The target is chitinase domain-containing protein 1 from Strongyloidea, possibly a single domain of it.

Target sequence: MVQTGGETVEMLLEMLLSWGHAFRKQNLQIILPVGPPLGPDNRPTGMFTTGHFLILSQNIDYIQIMTYDYSVGDKQGVAPYDWVERSVEAVISRAKDYSGQLMVGINHYGYEYSSKSIQALNFDKYLELLKKDENKLEWDPNSKEHYLVTGSSKVYYPSLTSIEMRLNIARKYKTGAAIWDFGQGLNYFTQLL

Starting minibinder sequence: MKKTILYFLREDDKGRFRLLAIVEFDSDFIENNANTDATYISDDGNHMLVFFKGFLPIIVKKQ

Predicted complex (target, then binder):
Amino acid sequence: MVQTGGETVEMLLEMLLSWGHAFRKQNLQIILPVGPPLGPDNRPTGMFTTGHFLILSQNIDYIQIMTYDYSVGDKQGVAPYDWVERSVEAVISRAKDYSGQLMVGINHYGYEYSSKSIQALNFDKYLELLKKDENKLEWDPNSKEHYLVTGSSKVYYPSLTSIEMRLNIARKYKTGAAIWDFGQGLNYFTQLL
Amino acid sequence: MKKTILYFLREDDKGRFRLLAIVEFDSDFIENNANTDATYISDDGNHMLVFFKGFLPIIVKKQ
Repeated sequence: MVQTGGETVEMLLEMLLSWGHAFRKQNLQIILPVGPPLGPDNRPTGMFTTGHFLILSQNIDYIQIMTYDYSVGDKQGVAPYDWVERSVEAVISRAKDYSGQLMVGINHYGYEYSSKSIQALNFDKYLELLKKDENKLEWDPNSKEHYLVTGSSKVYYPSLTSIEMRLNIARKYKTGAAIWDFGQGLNYFTQLL
Repeated sequence: MKKTILYFLREDDKGRFRLLAIVEFDSDFIENNANTDATYISDDGNHMLVFFKGFLPIIVKKQ
């Protein structure tokens, strides 16, 4: 992520281009994670735009948008499908020749959403909840993600279906993908590749 | 030790995803270096993470 509360990607552009040039001379490639181009209302964040993408793509090998950790106030999932797709389109619709340098960020972790809080959830805890018969696995047709209902909470965690759908966004727009993170999980997601 | 593992994928001519890079690092390293200028080199030497002033790491890989 190249974003802080008081700084913009523009403040870092010259440095990033210089690093890209220098590393390329050494046969090294840069993968740069950036914040999403659209916010919760599908409005531009201003922190990452097509203009930034076009400039960075000249010297930066791959740029990964962090199309996860969606606004938590609405309990609308971790990476709502429409928001992911619109974010990808917002970056590359005027930069299609560079689509292979964009990577769609895909989460491999989850959150528990309750009336009072939003808590990150690791894979071990998700498996515990998934094994309990009283917890119901359901599909959110709005975000196109699976979730568990546990007590008064919802637990969103990626499934093979939801990951495949995000990979299909990348295929549709001819981009790559980045999956954060397999350190907790099973390798069965490689079946989708 | 708790690991974070990132998969980076490229699409081939036939729409199949091919592995570009697997980047593995200690999960605690991000937490401990979020506000620093730090560099982590992967155990196999093939990847580097560059932390800069509280940003998420920039990933550098061999071509």

All structures and effects on binding here are computed rather than measured, and they may be mistaken.

The first design combines p.Thr4Ile and p.Glu11Tyr in the binder, and predicted affinity is essentially unchanged. Ile4, in the first strand, rests against target Asp181 as threonine does. In the following loop, Tyr11 keeps the contact with target Arg171 and extends to Lys174 and Thr175. The extra contact brings no evident benefit, so the starting design remains the reference, the best so far.

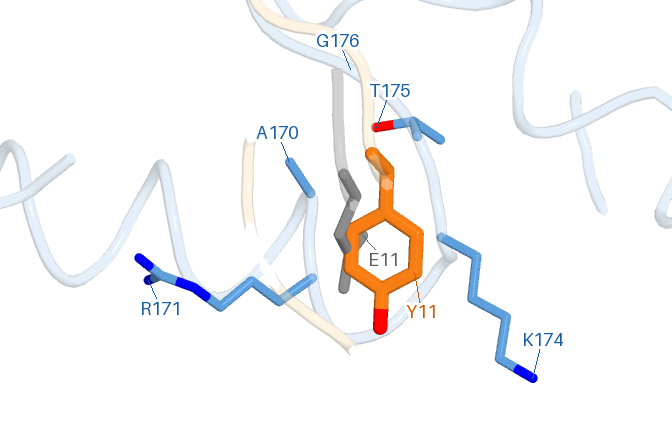
The p.Glu11Tyr site near target Arg171, Lys174 and Thr175, with the old side chain gray, the new one orange and target residues blue. The close-ups each come from a single predicted structure, whose polar contacts are dashed; the description keeps to bonds found in a majority of the models.

With p.Leu6Lys and p.Phe17Leu, predicted affinity is far lower. In the reference, Leu6 lies against target Trp180 and Asp181, while the loop residue Phe17 fits among target Leu167, Ala170, Arg171, Gly176 and Leu193. The new design cannot be placed on the target with confidence. Shrinking the aromatic anchor or charging a packed strand position could each be responsible, and both substitutions are dropped.

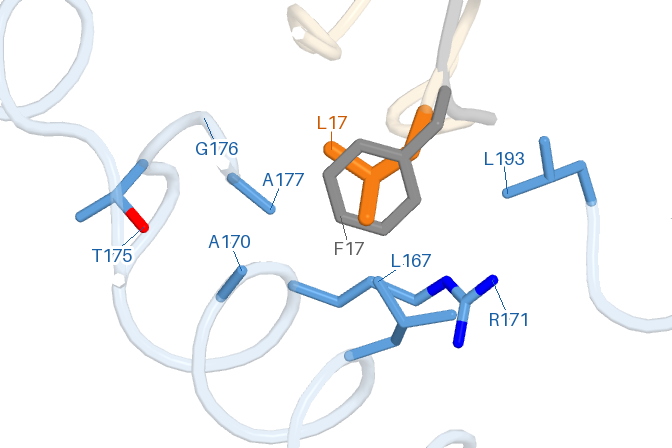
The p.Phe17Leu site, with target Leu167, Ala170, Arg171 and Leu193.

Pairing p.Phe52Ile with p.Lys62Arg gives higher predicted affinity. Ile52, in the fourth strand, retains the contacts with target Leu12 and Met15 and adds Trp19, while binder Phe55 gains target Met11. Arg62, near the binder's end, meets target Leu28 just as lysine does. A branched aliphatic side chain may fit this hydrophobic helical surface better than a ring, but neither substitution is tested alone. This design becomes the reference.

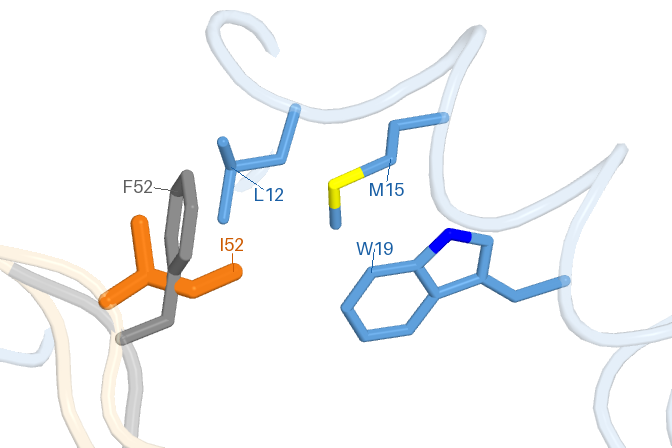
The p.Phe52Ile site, with target Leu12, Met15 and Trp19.

On its own, p.Leu6Gln leaves predicted affinity about level. Glutamine packs against target Trp180 as leucine does, although some contacts elsewhere lapse, including binder Phe8 with target Met103. Position 6 appears to accept a neutral polar side chain in this arrangement. The reference stays.

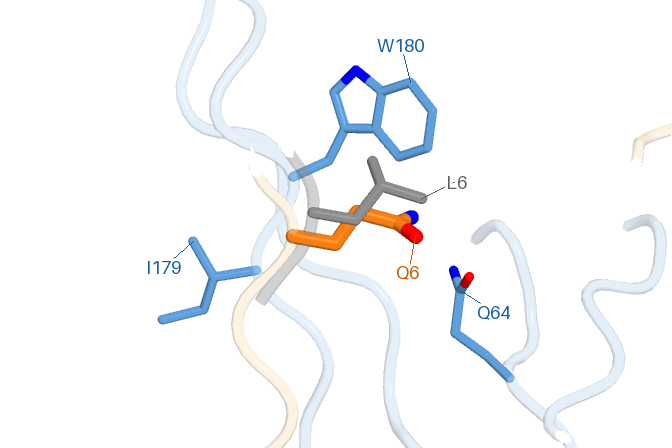
The p.Leu6Gln site, with target Gln64, Ile179 and Trp180.

Predicted affinity also changes little with p.Leu9Ile and p.Ile52Leu. Ile9 keeps the first strand's backbone hydrogen bond to target Ala177 but loses Leu193. Leu52 holds target Leu12 and Met15 but gives up Trp19, and binder Glu11 gains a salt bridge to target Arg171. Either the changes offset each other or these contacts, including the one with Trp19, matter little individually. Neither substitution is kept.

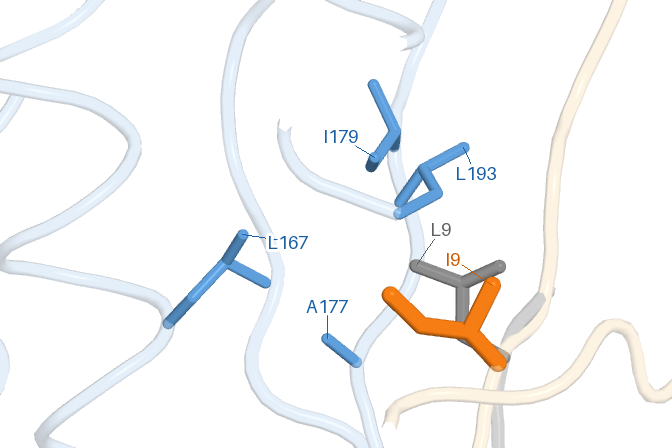
The p.Leu9Ile site, with target Leu167, Ala177, Ile179 and Leu193.

The single substitution p.Arg10Pro yields higher predicted affinity. Arg10, just past the first strand, hydrogen-bonds to target Tyr62 and packs against it, whereas Pro10 settles against target Gly100, Lys174, Thr175 and Gly176. The strand also slips by one residue along its target partner: binder Leu6 replaces Tyr7 in pairing with target Ile179, and binder Phe8 replaces Leu9 at target Ala177. Proline's compact, rigid ring plausibly favors this new register. The design becomes the reference.

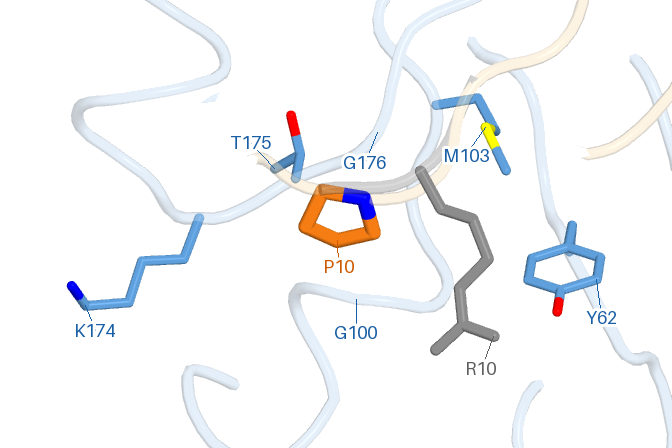
The p.Arg10Pro site, with target Tyr62, Gly100, Lys174, Thr175 and Gly176.

Predicted affinity is lower with p.Leu6Gln and p.Pro10Lys. Lys10 leaves the proline's niche and only grazes target Tyr62. Gln6 hydrogen-bonds to target Gln64 and lies against Trp180, but the backbone pairing with target Ile179 reverts to binder Tyr7. Loss of the new register may explain the decline, though the substitutions are not separated. Both are discarded.

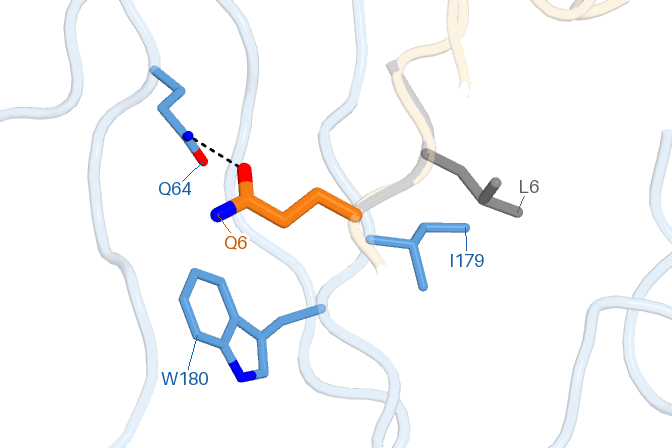
The p.Leu6Gln site, with the old binder overlaid on the new pose beside target Gln64, Ile179 and Trp180.

A design carrying p.Val50Thr and p.Arg62Lys has far lower predicted affinity. The contacts do little to explain this: Thr50, in the fourth strand, still meets target Trp19, and Lys62 still meets target Leu28. Threonine resembles valine in shape but brings a hydroxyl to a hydrophobic surface, which could be costly. The reference is retained.

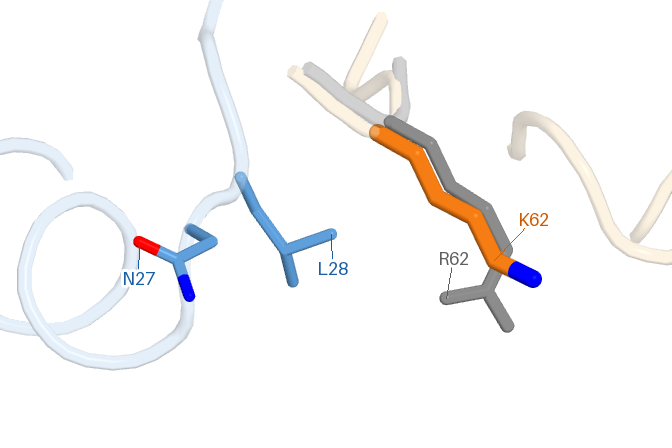
The p.Arg62Lys site, with target Asn27 and Leu28.

The loop substitution p.Arg16Tyr makes no real difference to predicted affinity. Both side chains merely brush target Leu193, so the position seems too peripheral for an aromatic ring to help. It is not carried forward.

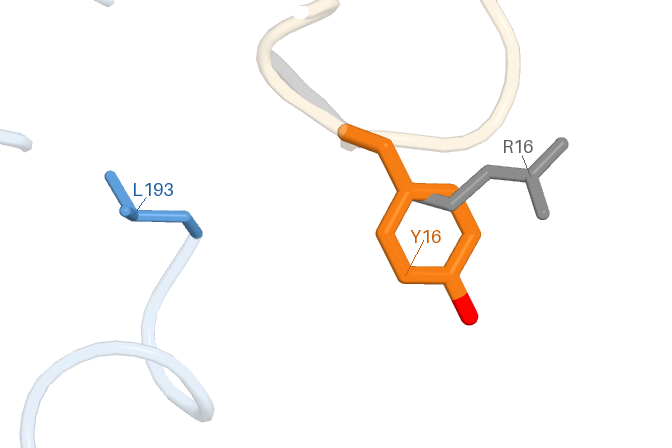
The p.Arg16Tyr site, with target Leu193.

Together, p.Phe8Ile and p.Ile59Asp lower predicted affinity. Ile8 keeps the backbone bond to target Ala177 and packs on that residue, but no longer reaches Ile179 and Leu193 as phenylalanine does. Asp59 preserves the fifth strand's pairing with target Ile31, yet sets a carboxylate against that nonpolar side chain. Lost hydrophobic reach and a poorly placed charge are both plausible causes, and neither substitution is adopted.

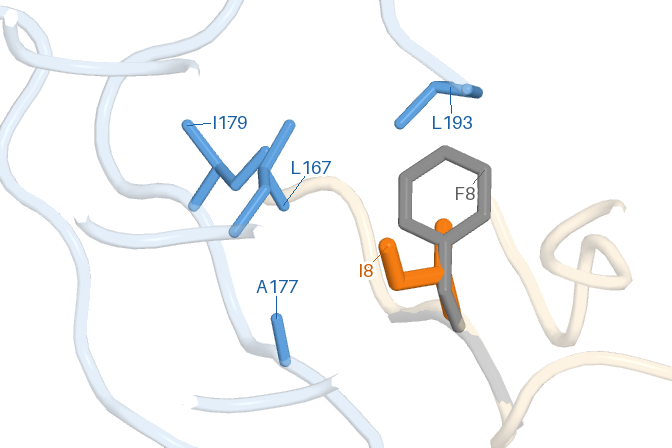
The p.Phe8Ile site, with target Leu167, Ala177, Ile179 and Leu193.

For p.Thr4Gln with p.Phe8Met, predicted affinity is about that of the reference. Gln4 makes backbone-mediated hydrogen bonds with target Asp181 and Phe182, where threonine only skims the surface. Met8 keeps the bond to target Ala177 and the packing on Ile179 and Leu193. This suggests that position 8 needs hydrophobic length more than aromaticity. The reference is unchanged.

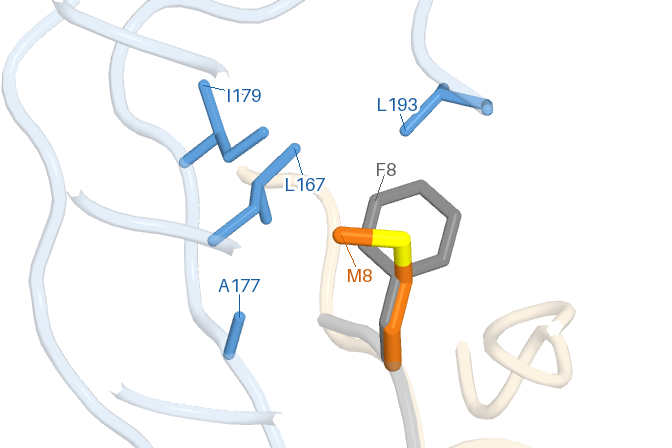
The p.Phe8Met site, with target Leu167, Ala177, Ile179 and Leu193.

Introducing p.Pro10Gln and p.Phe55Leu results in lower predicted affinity. Gln10 turns to hydrogen-bond with target Tyr62, and the first strand returns toward its earlier register, with binder Leu6 losing its pairing with target Ile179. In the fifth strand, Phe55 covers target Glu7, Thr8, Met11 and Leu12, whereas leucine reaches only Leu12. Either loss could account for the result, and the pair is set aside.

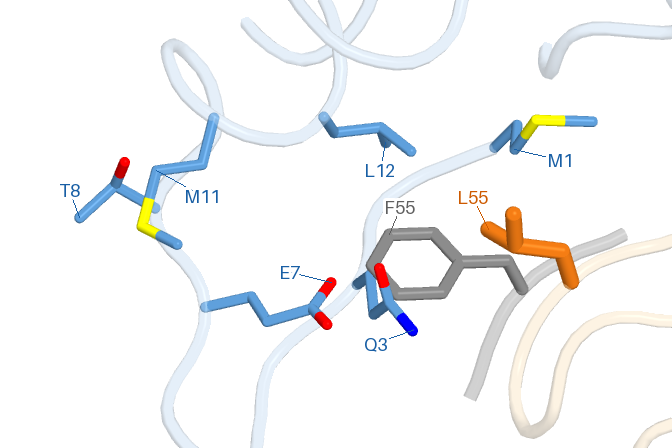
The p.Phe55Leu site, with target Glu7, Thr8, Met11 and Leu12.

Predicted affinity is far lower when p.Phe8Met accompanies p.Ile58Ala. Met8 again preserves the phenylalanine's contacts. Ile58, in the fifth strand, packs against target Trp19 and Leu32, while alanine touches Ile30 and Leu32 but loses Trp19. Since Met8 is tolerated alongside Gln4, the likelier cause is a hydrophobic gap left at position 58. The reference stands.

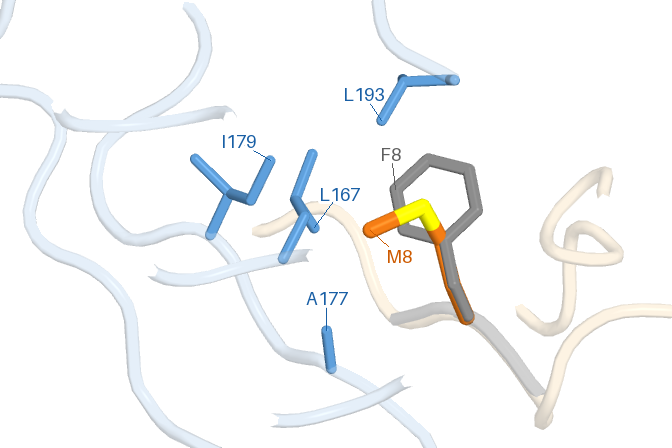
The p.Phe8Met site in the Ala58 design, with target Ala177, Ile179 and Leu193.

With p.Pro57Val and p.Arg62Lys, predicted affinity is higher. Pro57 has only slight contact with target Pro33, but Val57 packs against target Trp19. The fifth strand shifts register, so binder Ile58 takes over the backbone pairing with target Ile31. Lys62 leaves the arginine's place at target Leu28, bonds through its backbone to Asn27 and packs on Asn27 and Gln29. Valine suits a strand and restores the backbone NH that proline lacks, which may permit the shift, though its contribution is not isolated. Lysine's presence here also points to Thr50 as the likelier liability in the earlier pairing. This design becomes the reference.

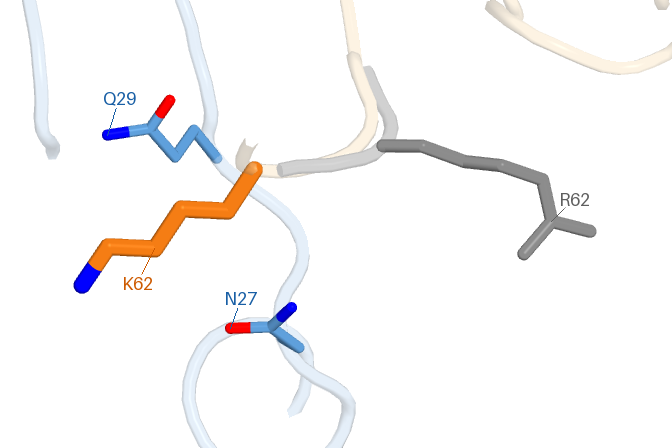
The p.Arg62Lys site, with the old binder overlaid on the new pose beside target Asn27 and Gln29.

Near the start of the first strand, p.Lys3Asn leaves predicted affinity much the same. Asparagine keeps the contact with target Asp181 and adds a hydrogen bond, which may gain little if it simply replaces one to water. The reference keeps Lys3.

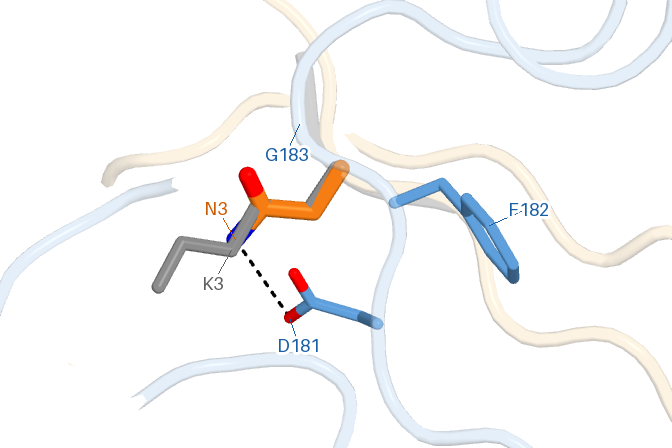
The p.Lys3Asn site, with target Asp181, Phe182 and Gly183.

Predicted affinity is likewise steady with p.Lys53Ala. This loop lysine sits at the fringe of target Glu7 and Leu12, and alanine packs on Leu12. The long charged side chain seems dispensable, but the substitution offers no clear gain and is not kept.

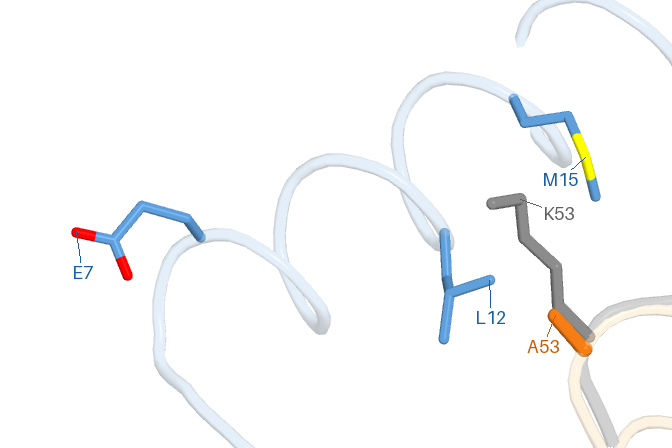
The p.Lys53Ala site, with target Glu7, Leu12 and Met15.

The reversion p.Pro10Arg gives roughly unchanged predicted affinity. Arg10 exchanges the niche at target Gly100 and Lys174 to Gly176 for Tyr62, and binder Leu6 loses its pairing with target Ile179 as the strand slips back. The contacts do not explain why proline's earlier advantage disappears; it may depend on the arrangement of the fifth strand. The reference keeps Pro10.

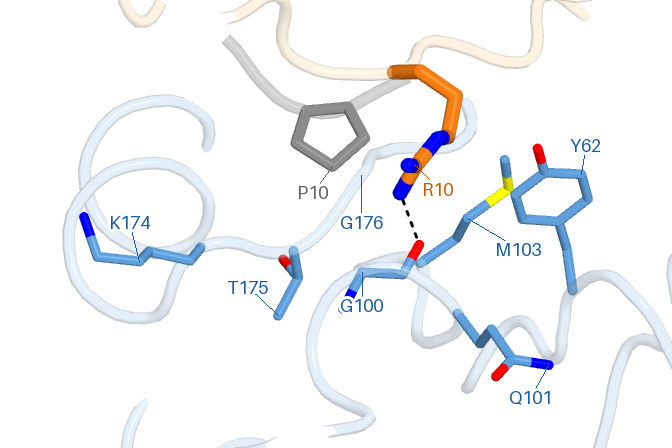
The p.Pro10Arg site, with target Tyr62, Gly100, Lys174, Thr175 and Gly176.

The best design overall carries p.Arg10Pro, p.Phe52Ile and p.Pro57Val, with position 62 back at its original lysine. Its predicted affinity is far higher than that of the starting design, and its interface is modelled with confidence.

Final sequence: MKKTILYFLPEDDKGRFRLLAIVEFDSDFIENNANTDATYISDDGNHMLVFIKGFLVIIVKKQ

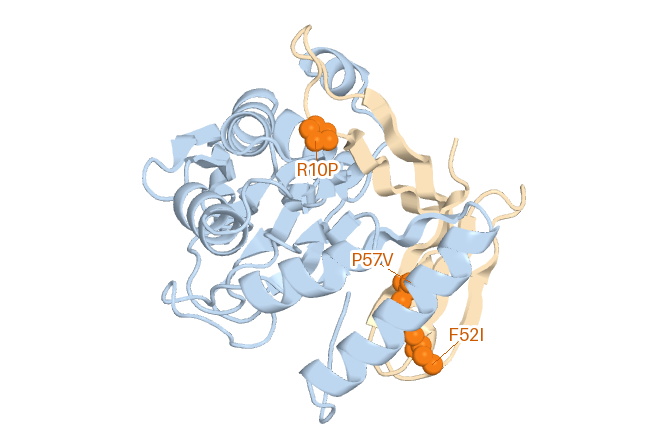
The final complex, with the target pale blue, the binder pale orange and side chains that differ from the start shown as orange spheres.

The predictions favor a binder that pairs its backbone with two target strands. Binder Thr4, Leu6 and Phe8 bond to target Phe182, Ile179 and Ala177, while binder Ile58, Val60 and Lys62 bond to target Ile31, Gln29 and Asn27. Either binder strand can slip by a residue, so side-chain preferences should be read together with the register.

Along the first strand and the loop after it, the models favor a long hydrophobe at position 8, phenylalanine or methionine, to reach target Ile179 and Leu193. Binder Tyr7 packs on target Ile31 and Met103, and Phe17 is best left aromatic against target Leu167, Ala170 and Arg171. Proline is the safest choice at position 10, though arginine matches it in the final background. On the other side, the predictions favor branched hydrophobes at binder positions 50, 52 and 57 around target Trp19, with Phe55 at target Leu12 and isoleucines at 58 and 59.

Peripheral positions 3, 4, 11, 16 and 53 accept the substitutions tried without predicted gain. The ones to avoid, although each is seen only as part of a pair, are those that shorten the hydrophobes at 8, 17, 55 or 58, put a hydroxyl at 50, or bring charge to 6 or 59.